The starting design was a 122-residue nanobody set against a helical surface of a DUF6877 domain-containing protein from Limosilactobacillus. All structures and outcomes described here were computed, not measured.

Target sequence: MKDGTKRLRELMEEYDFPLEAIDDILYRLGLHFLSGGQPTDDYVWMQVRYFENLVKFGKVARKEKVK

Starting nanobody: QVQLQESGGGLVQAGGSLRLSCAASGTTFIILLAGWYRQAPGKERELVASITFNGRTDYADSVKGRFTISRDNAKNTVYLQMNSLKPEDTAVYYCAVFVVDISRGGELTAYWGQGTQVTVSS

In silico complex, binder last:
């Protein structure tokens, strides 16, 4: 299984997700890993898909590239 | 690697206060979520308080209004201020962090402290 956290980081680097959505995802992932969860688990990929859906449905904008 | 060092535990009279500290040290990292957990004898470990990198806090109902979690990003330290302590708060308190390790290409991982005993006498 692929590491879902790599995909999640790519999304967060490219798009301006709402602060509350970022907080929710990091909280859920934090509790998951603290309970012995793995970065390849379906639960991690569920969070990735949540962010991907926000992008797909136009709920977030690409970050402005500085420099 | 990240190492966590808890301090501030001890024996206190009911109604008293304690402030727990959790200093995180090691390679370059950012704490994305920090939490305090507690485990009393014969009970399961429970989440007491958590704080995200953006400062959002969450608390167990049993401690709301009495406990406050905070963090000092410059010191990579997480605190738990415990006021109006009750005998029921007696437990081993564990610091736990979920971090991104900058020196390892942004790897996400979790660390636990060794725990510090809090004893509240009546």
């Amino acid at each position: 299984m692929k590491d879902g956290t790599k995909r999640l980081r790519e999304l967060m680097e490219e798009y301006d997700f709402p602060l509350e959505a970022i907080d929710d995802i990091l909280y859920r992932l934090g509790l998951h890993f603290l309970s012995g969860g793995q970065p390849t688990d379906d639960y991690v990929w569920m969070q990735v898909r949540y962010f991907e859906n926000l992008v797909k449905f136009g709920k977030v904008a690409r970050k402005e590239k500085v420099k | 690697q990240v190492q966590l060092q808890e301090s501030g535990g001890g024996l206190v009279q009911a109604g008293g206060s304690l402030r727990l500290s959790c200093a995180a040290s090691g390679t370059t990292f950012i704490i994305l979520l920090a939490g305090w957990y507690r485990q009393a004898p014969g009970k399961e470990r429970e989440l007491v308080a958590s704080i995200t990198f953006n400062g959002r806090t969450d608390y167990a109902d049993s401690v709301k209004g009495r406990f406050t979690i905070s963090r000092d990003n410059a010191k990579n330290t997480v605190y738990l201020q415990m006021n109006s302590l009750k005998p029921e708060d007696t437990a081993v308190y564990y610091c736990a962090v979920f971090v991104v390790d900058i020196s390892r290409g942004g790897e996400l991982t979790a660390y636990w402290g060794q725990g510090t005993q809090v004893t509240v006498s009546s």

Numbering is sequential along each chain and follows no antibody scheme. In the binder's CDR1, L32 rested on target L26, and L33 on target Y27, G30 and L31. CDR2 was the polar side of the interface: T52 and N54 hydrogen-bonded to target D23, and R56 formed a salt bridge with target D24. In CDR3, F98 covered target L29, G30 and F33, A110 also met target F33, and L108 touched target T5, while G105 and G106 made backbone hydrogen bonds to target R9. Binder Y37, A96 and W112 gathered around target L34. Each round edited the best design so far, called the incumbent.

With L108W, in round 1, the binder was predicted to grip the target better. The leucine had reached only target T5, whereas the tryptophan also lay against L8, R9, M12, L26 and L29. Its broad ring probably covered a largely nonpolar patch that leucine was too small to span. This design became the incumbent.

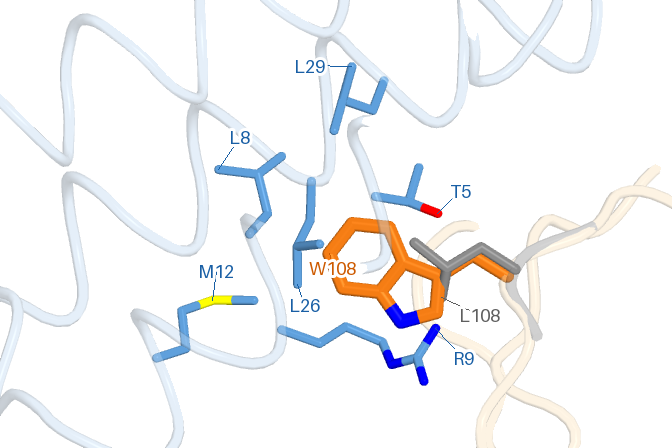
L108W beside target T5, L8, R9, M12, L26 and L29, with the old side chain in gray, the new one in orange and target residues in blue. Dashes in these pictures mark polar contacts in a single prediction; the text counts only contacts that most of the models share.

The expectation for L33V, in round 2, was much weaker binding. Valine kept target G30 and picked up L26, but lost Y27 and L31. The shorter side chain apparently could not reach across this part of the helix, and the leucine stayed.

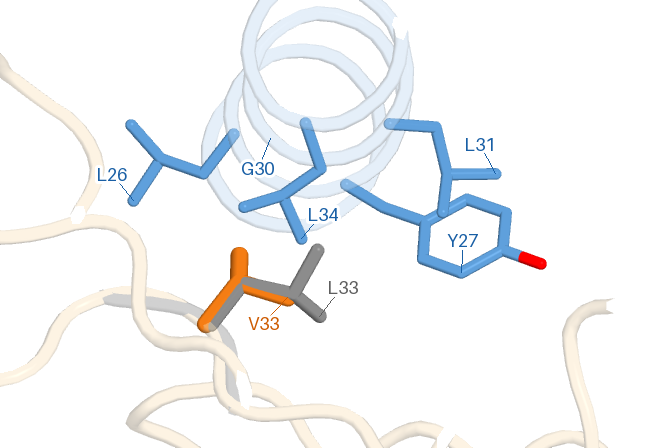
L33V with target L26, Y27, G30, L31 and L34.

Round 3 flagged L33Q/V97I for a large fall in predicted affinity. Binder L33 had contacted target Y27, G30 and L31, while V97 only grazed target L34. The variant could not be placed reliably and was dropped. A polar amide on a nonpolar patch is a plausible cause, though the two edits were not separated.

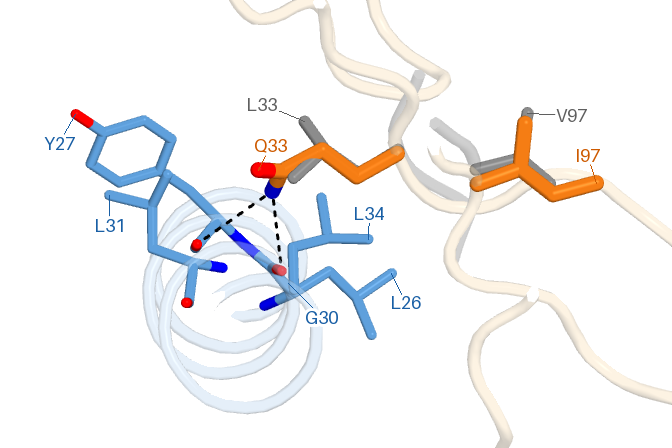
L33Q/V97I with target L26, Y27, G30, L31 and L34.

The L33F variant of round 4 was expected to bind about as well as the incumbent. Phenylalanine preserved the contacts with target Y27, G30 and L31 and added L34. There seemed to be room for a ring, but the extra contact brought no clear gain, and the edit was not kept.

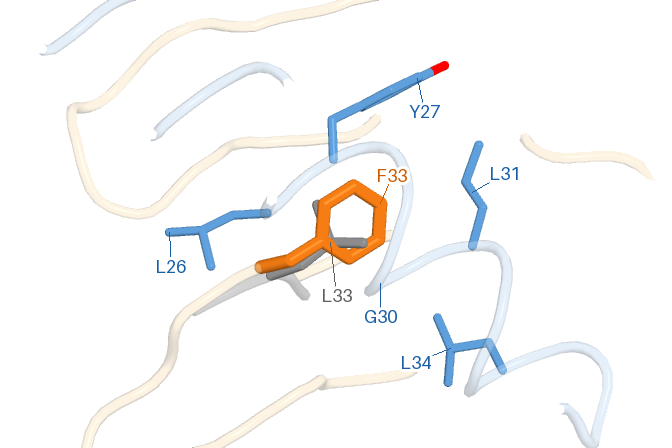
L33F among target L26, Y27, G30, L31 and L34.

Weaker binding was computed for G106I in round 5. The glycine's backbone hydrogen bond to target R9 gave way to a glancing contact. A bulky, beta-branched residue may have shifted the loop while offering the arginine no polar partner in return. The incumbent stood.

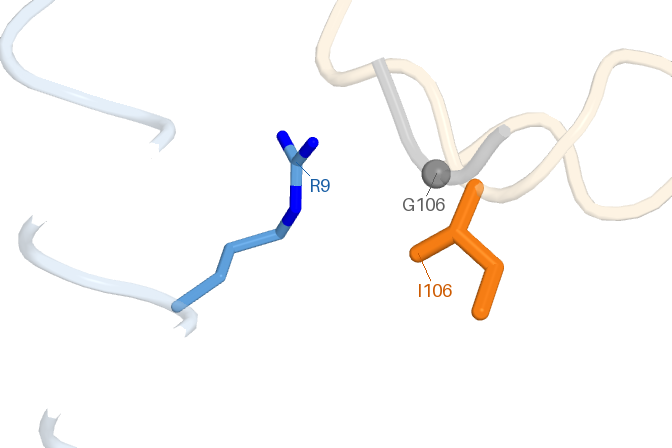
G106I beside target R9.

Round 6 evaluated F98R, which was predicted to bind far more weakly than the incumbent. The phenylalanine had lain over target L29, G30 and F33, and with arginine no dependable binding geometry emerged. Burying a charge on that nonpolar surface would probably be costly. The edit was discarded.

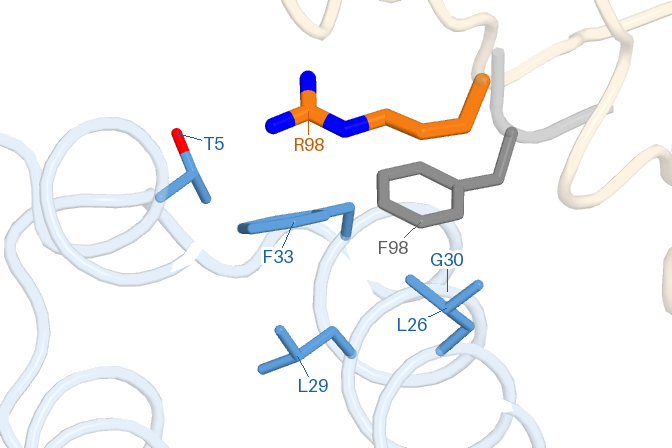
F98R with target T5, L26, L29, G30 and F33.

With N54D/G105A, in round 7, the modelled grip was far worse. In the incumbent, N54 rested against target D23 and G105 made a backbone hydrogen bond to target R9, but the variant's placement was uncertain. Aspartate could have repelled D23, or alanine could have strained the loop. Neither was tested alone, and neither was kept.

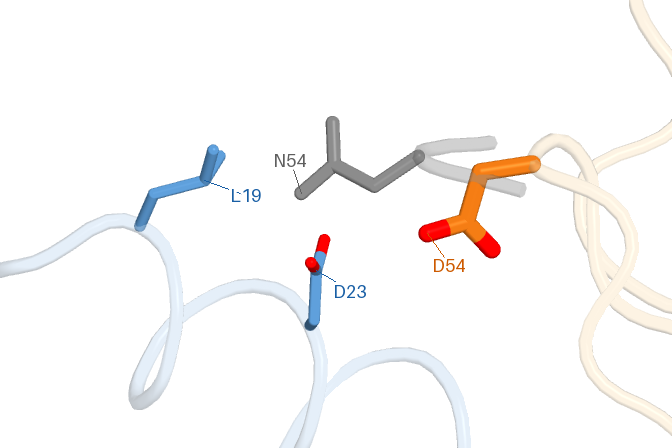
N54D near target L19 and D23.

The prediction for L33F/F53P, in round 8, was essentially unchanged binding. The new phenylalanine again added target L34. Binder F53 had only brushed target D23 and L26, and proline settled against L26, which suggests that the ring at 53 contributed little. The incumbent remained.

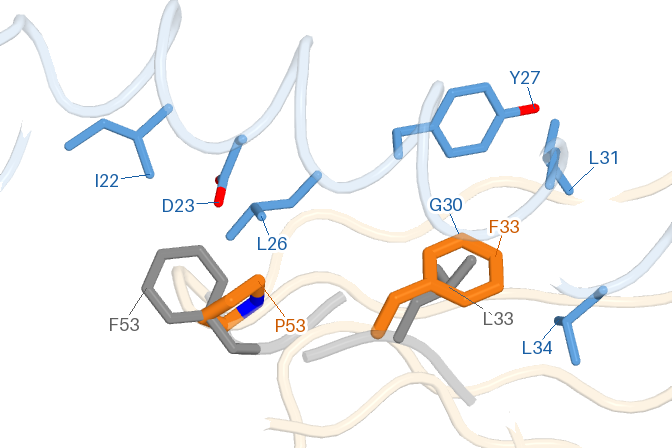
L33F/F53P with target I22, D23, L26, Y27, G30, L31 and L34.

Predicted affinity came out flat for E107Y in round 9. The glutamate had scarcely met target R9, and the tyrosine only skirted target D3 and P39. With so little contact, neither side chain seemed to matter much, and the glutamate stayed.

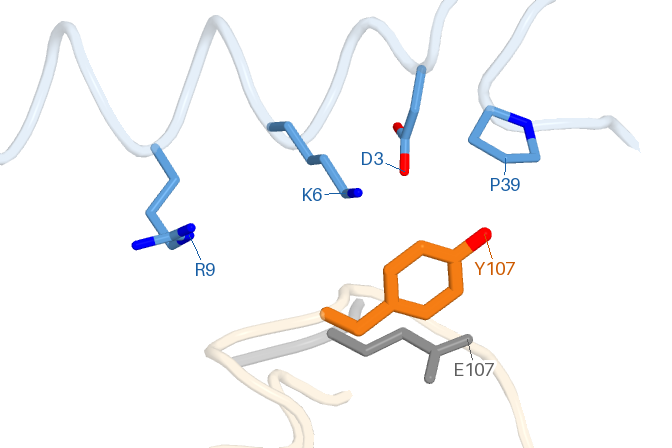
E107Y with target D3, K6, R9 and P39.

The N54Y/F98L variant of round 10 was expected to bind more tightly than the incumbent. Where the asparagine had touched only target D23, tyrosine lay against L19, I22 and D23, and there was now a backbone hydrogen bond to D23. Leucine at 98 kept target G30 and F33 but gave up L29.

Elsewhere, binder T52, R56 and W108 gained contacts with target L26, D23 and F33, respectively. Binder L33 lost target L31, W108 lost target L8, and D58 lost a hydrogen bond to target Y27. The tyrosine's wider nonpolar coverage is one possible explanation, but the gain can be assigned only to the pair. Both edits were carried forward.

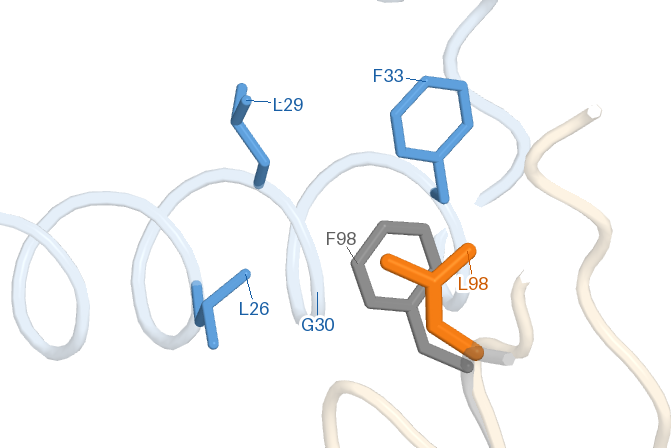
F98L with target L26, L29, G30 and F33.

Much weaker binding was computed for S50Y/T52H in round 11. Binder S50 had been just within reach of target Y27, while T52 hydrogen-bonded to target D23 and fitted against D23, L26 and Y27. The variant gave no trustworthy arrangement and was set aside. Two larger side chains may have crowded the helix or disrupted that hydrogen bond.

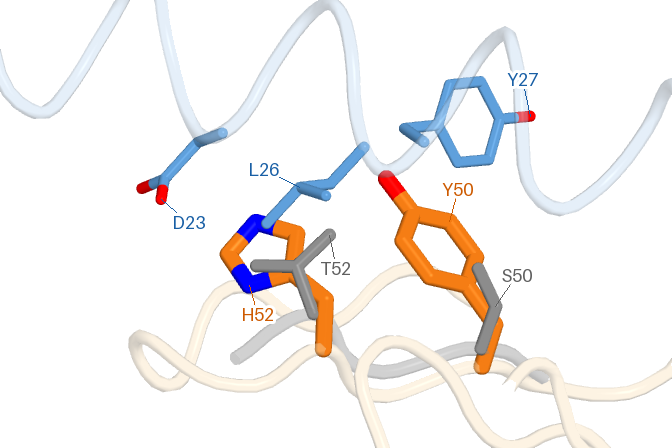
S50Y/T52H with target D23, L26 and Y27.

Round 12 evaluated L33F again, and the binder was predicted to bind more strongly than the incumbent. By now the leucine contacted only target Y27 and G30, so phenylalanine added both L31 and L34. Binder G55 gained a backbone hydrogen bond to target D23, A110 gained target F33, and W108 exchanged target F33 for L26, while binder L47 lost target L31. An edit that was neutral in round 4 may have helped here because N54Y/F98L had left more surface for the ring to cover. It joined the incumbent.

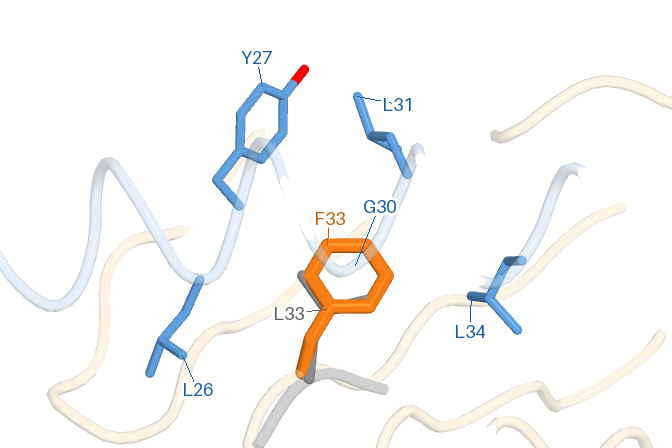
L33F against target L26, Y27, G30, L31 and L34.

With L98P, in round 13, the binder was predicted to hold the target far less well. Proline kept target G30 but traded F33 for L34. Binder W108 moved from target L26 to F33, T52 no longer packed against target D23, and G55 lost its hydrogen bond to that residue. Proline's constrained backbone may have distorted the base of CDR3, with effects reaching CDR2. The leucine was retained.

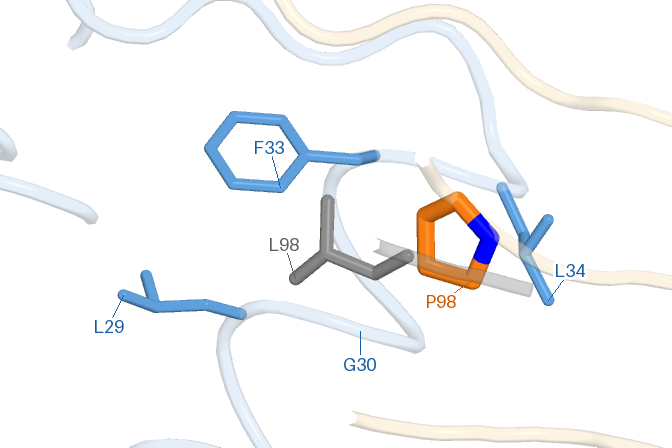
L98P with target L29, G30, F33 and L34.

G106E, in round 14, was expected to leave binding about the same. The glycine by then made only slight contact with target R9. Glutamate lay against that arginine and formed both a backbone hydrogen bond and a salt bridge with it, but also came close to target E13. Repulsion between the two acids may have offset the attraction, and the edit was not adopted.

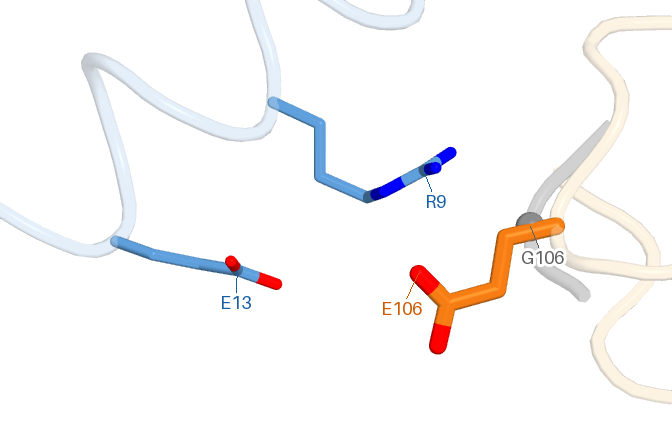
G106E with target R9 and E13.

Round 15 registered V97M as level in predicted affinity. Methionine, like valine, only grazed target L34, so its extra length apparently found nothing useful to cover. The valine stayed.

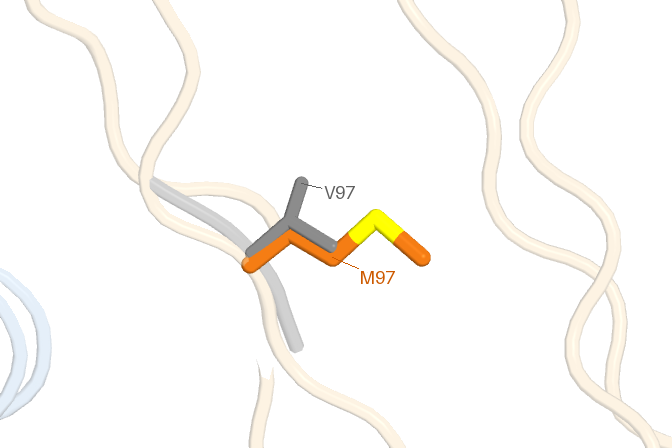
V97M, with no target residue close enough to be drawn.

The Y111V variant of round 16 was predicted to bind about as well as the incumbent. Both residues had only marginal contact with target L34, so removing the ring probably cost the interface little. The incumbent was unchanged.

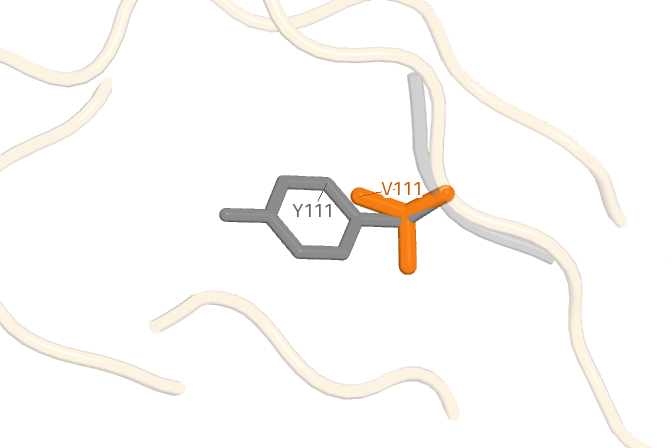
Y111V, with no target residue near enough to show.

Essentially unaltered binding was computed for Y111W in round 17. The larger ring made the same faint contact with target L34, consistent with a side chain lying outside the main interface. The tyrosine was kept.

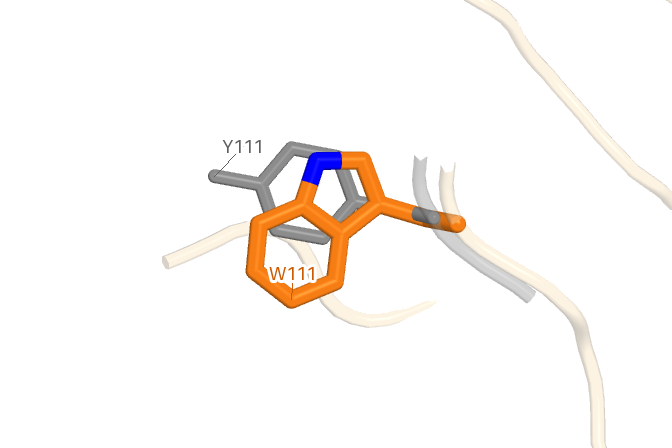
Y111W, with no target residue within drawing range.

The best design overall was the incumbent from round 12, carrying L33F/N54Y/F98L/L108W. It was predicted to bind far better than the starting nanobody, and its interface was modelled with confidence.

Final nanobody: QVQLQESGGGLVQAGGSLRLSCAASGTTFIILFAGWYRQAPGKERELVASITFYGRTDYADSVKGRFTISRDNAKNTVYLQMNSLKPEDTAVYYCAVLVVDISRGGEWTAYWGQGTQVTVSS

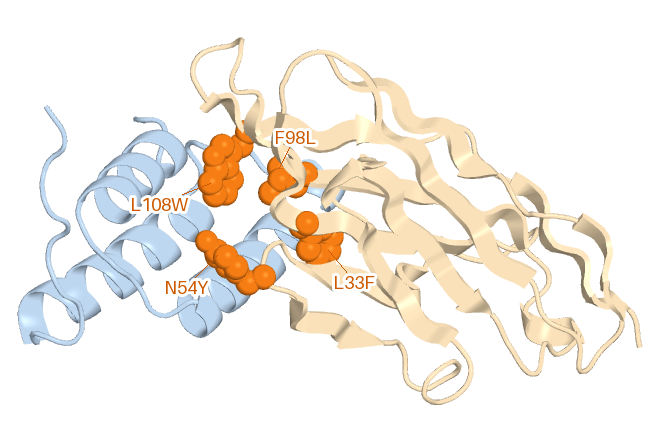
The whole final complex, with the target in pale blue, the binder in pale orange and the side chains that differ from the start as orange spheres.

For this target, the predictions favored broad nonpolar coverage of the helices beside a polar anchor. At binder position 108 that meant tryptophan, which ended on target T5, L26 and L29. Position 33 called for a large hydrophobic residue over target Y27, G30, L31 and L34, with phenylalanine ahead of leucine only once N54Y/F98L was present. That pair put a tyrosine against target L19, I22 and D23 and a leucine against target G30 and F33. The anchor lay in CDR2, where T52 and residues 54 to 56 hydrogen-bonded to target D23 and R56 paired with target D24.

The predictions disfavored valine at binder position 33, arginine or proline at 98, and isoleucine at 106. Paired edits also suggested caution, with less certainty, about a polar residue at 33, an acid at 54, alanine at 105, and bulky rings at 50 and 52. The single edits at the peripheral positions 97, 107 and 111 offered no predicted gain, nor did a salt bridge from 106 that brought a like charge close to target E13.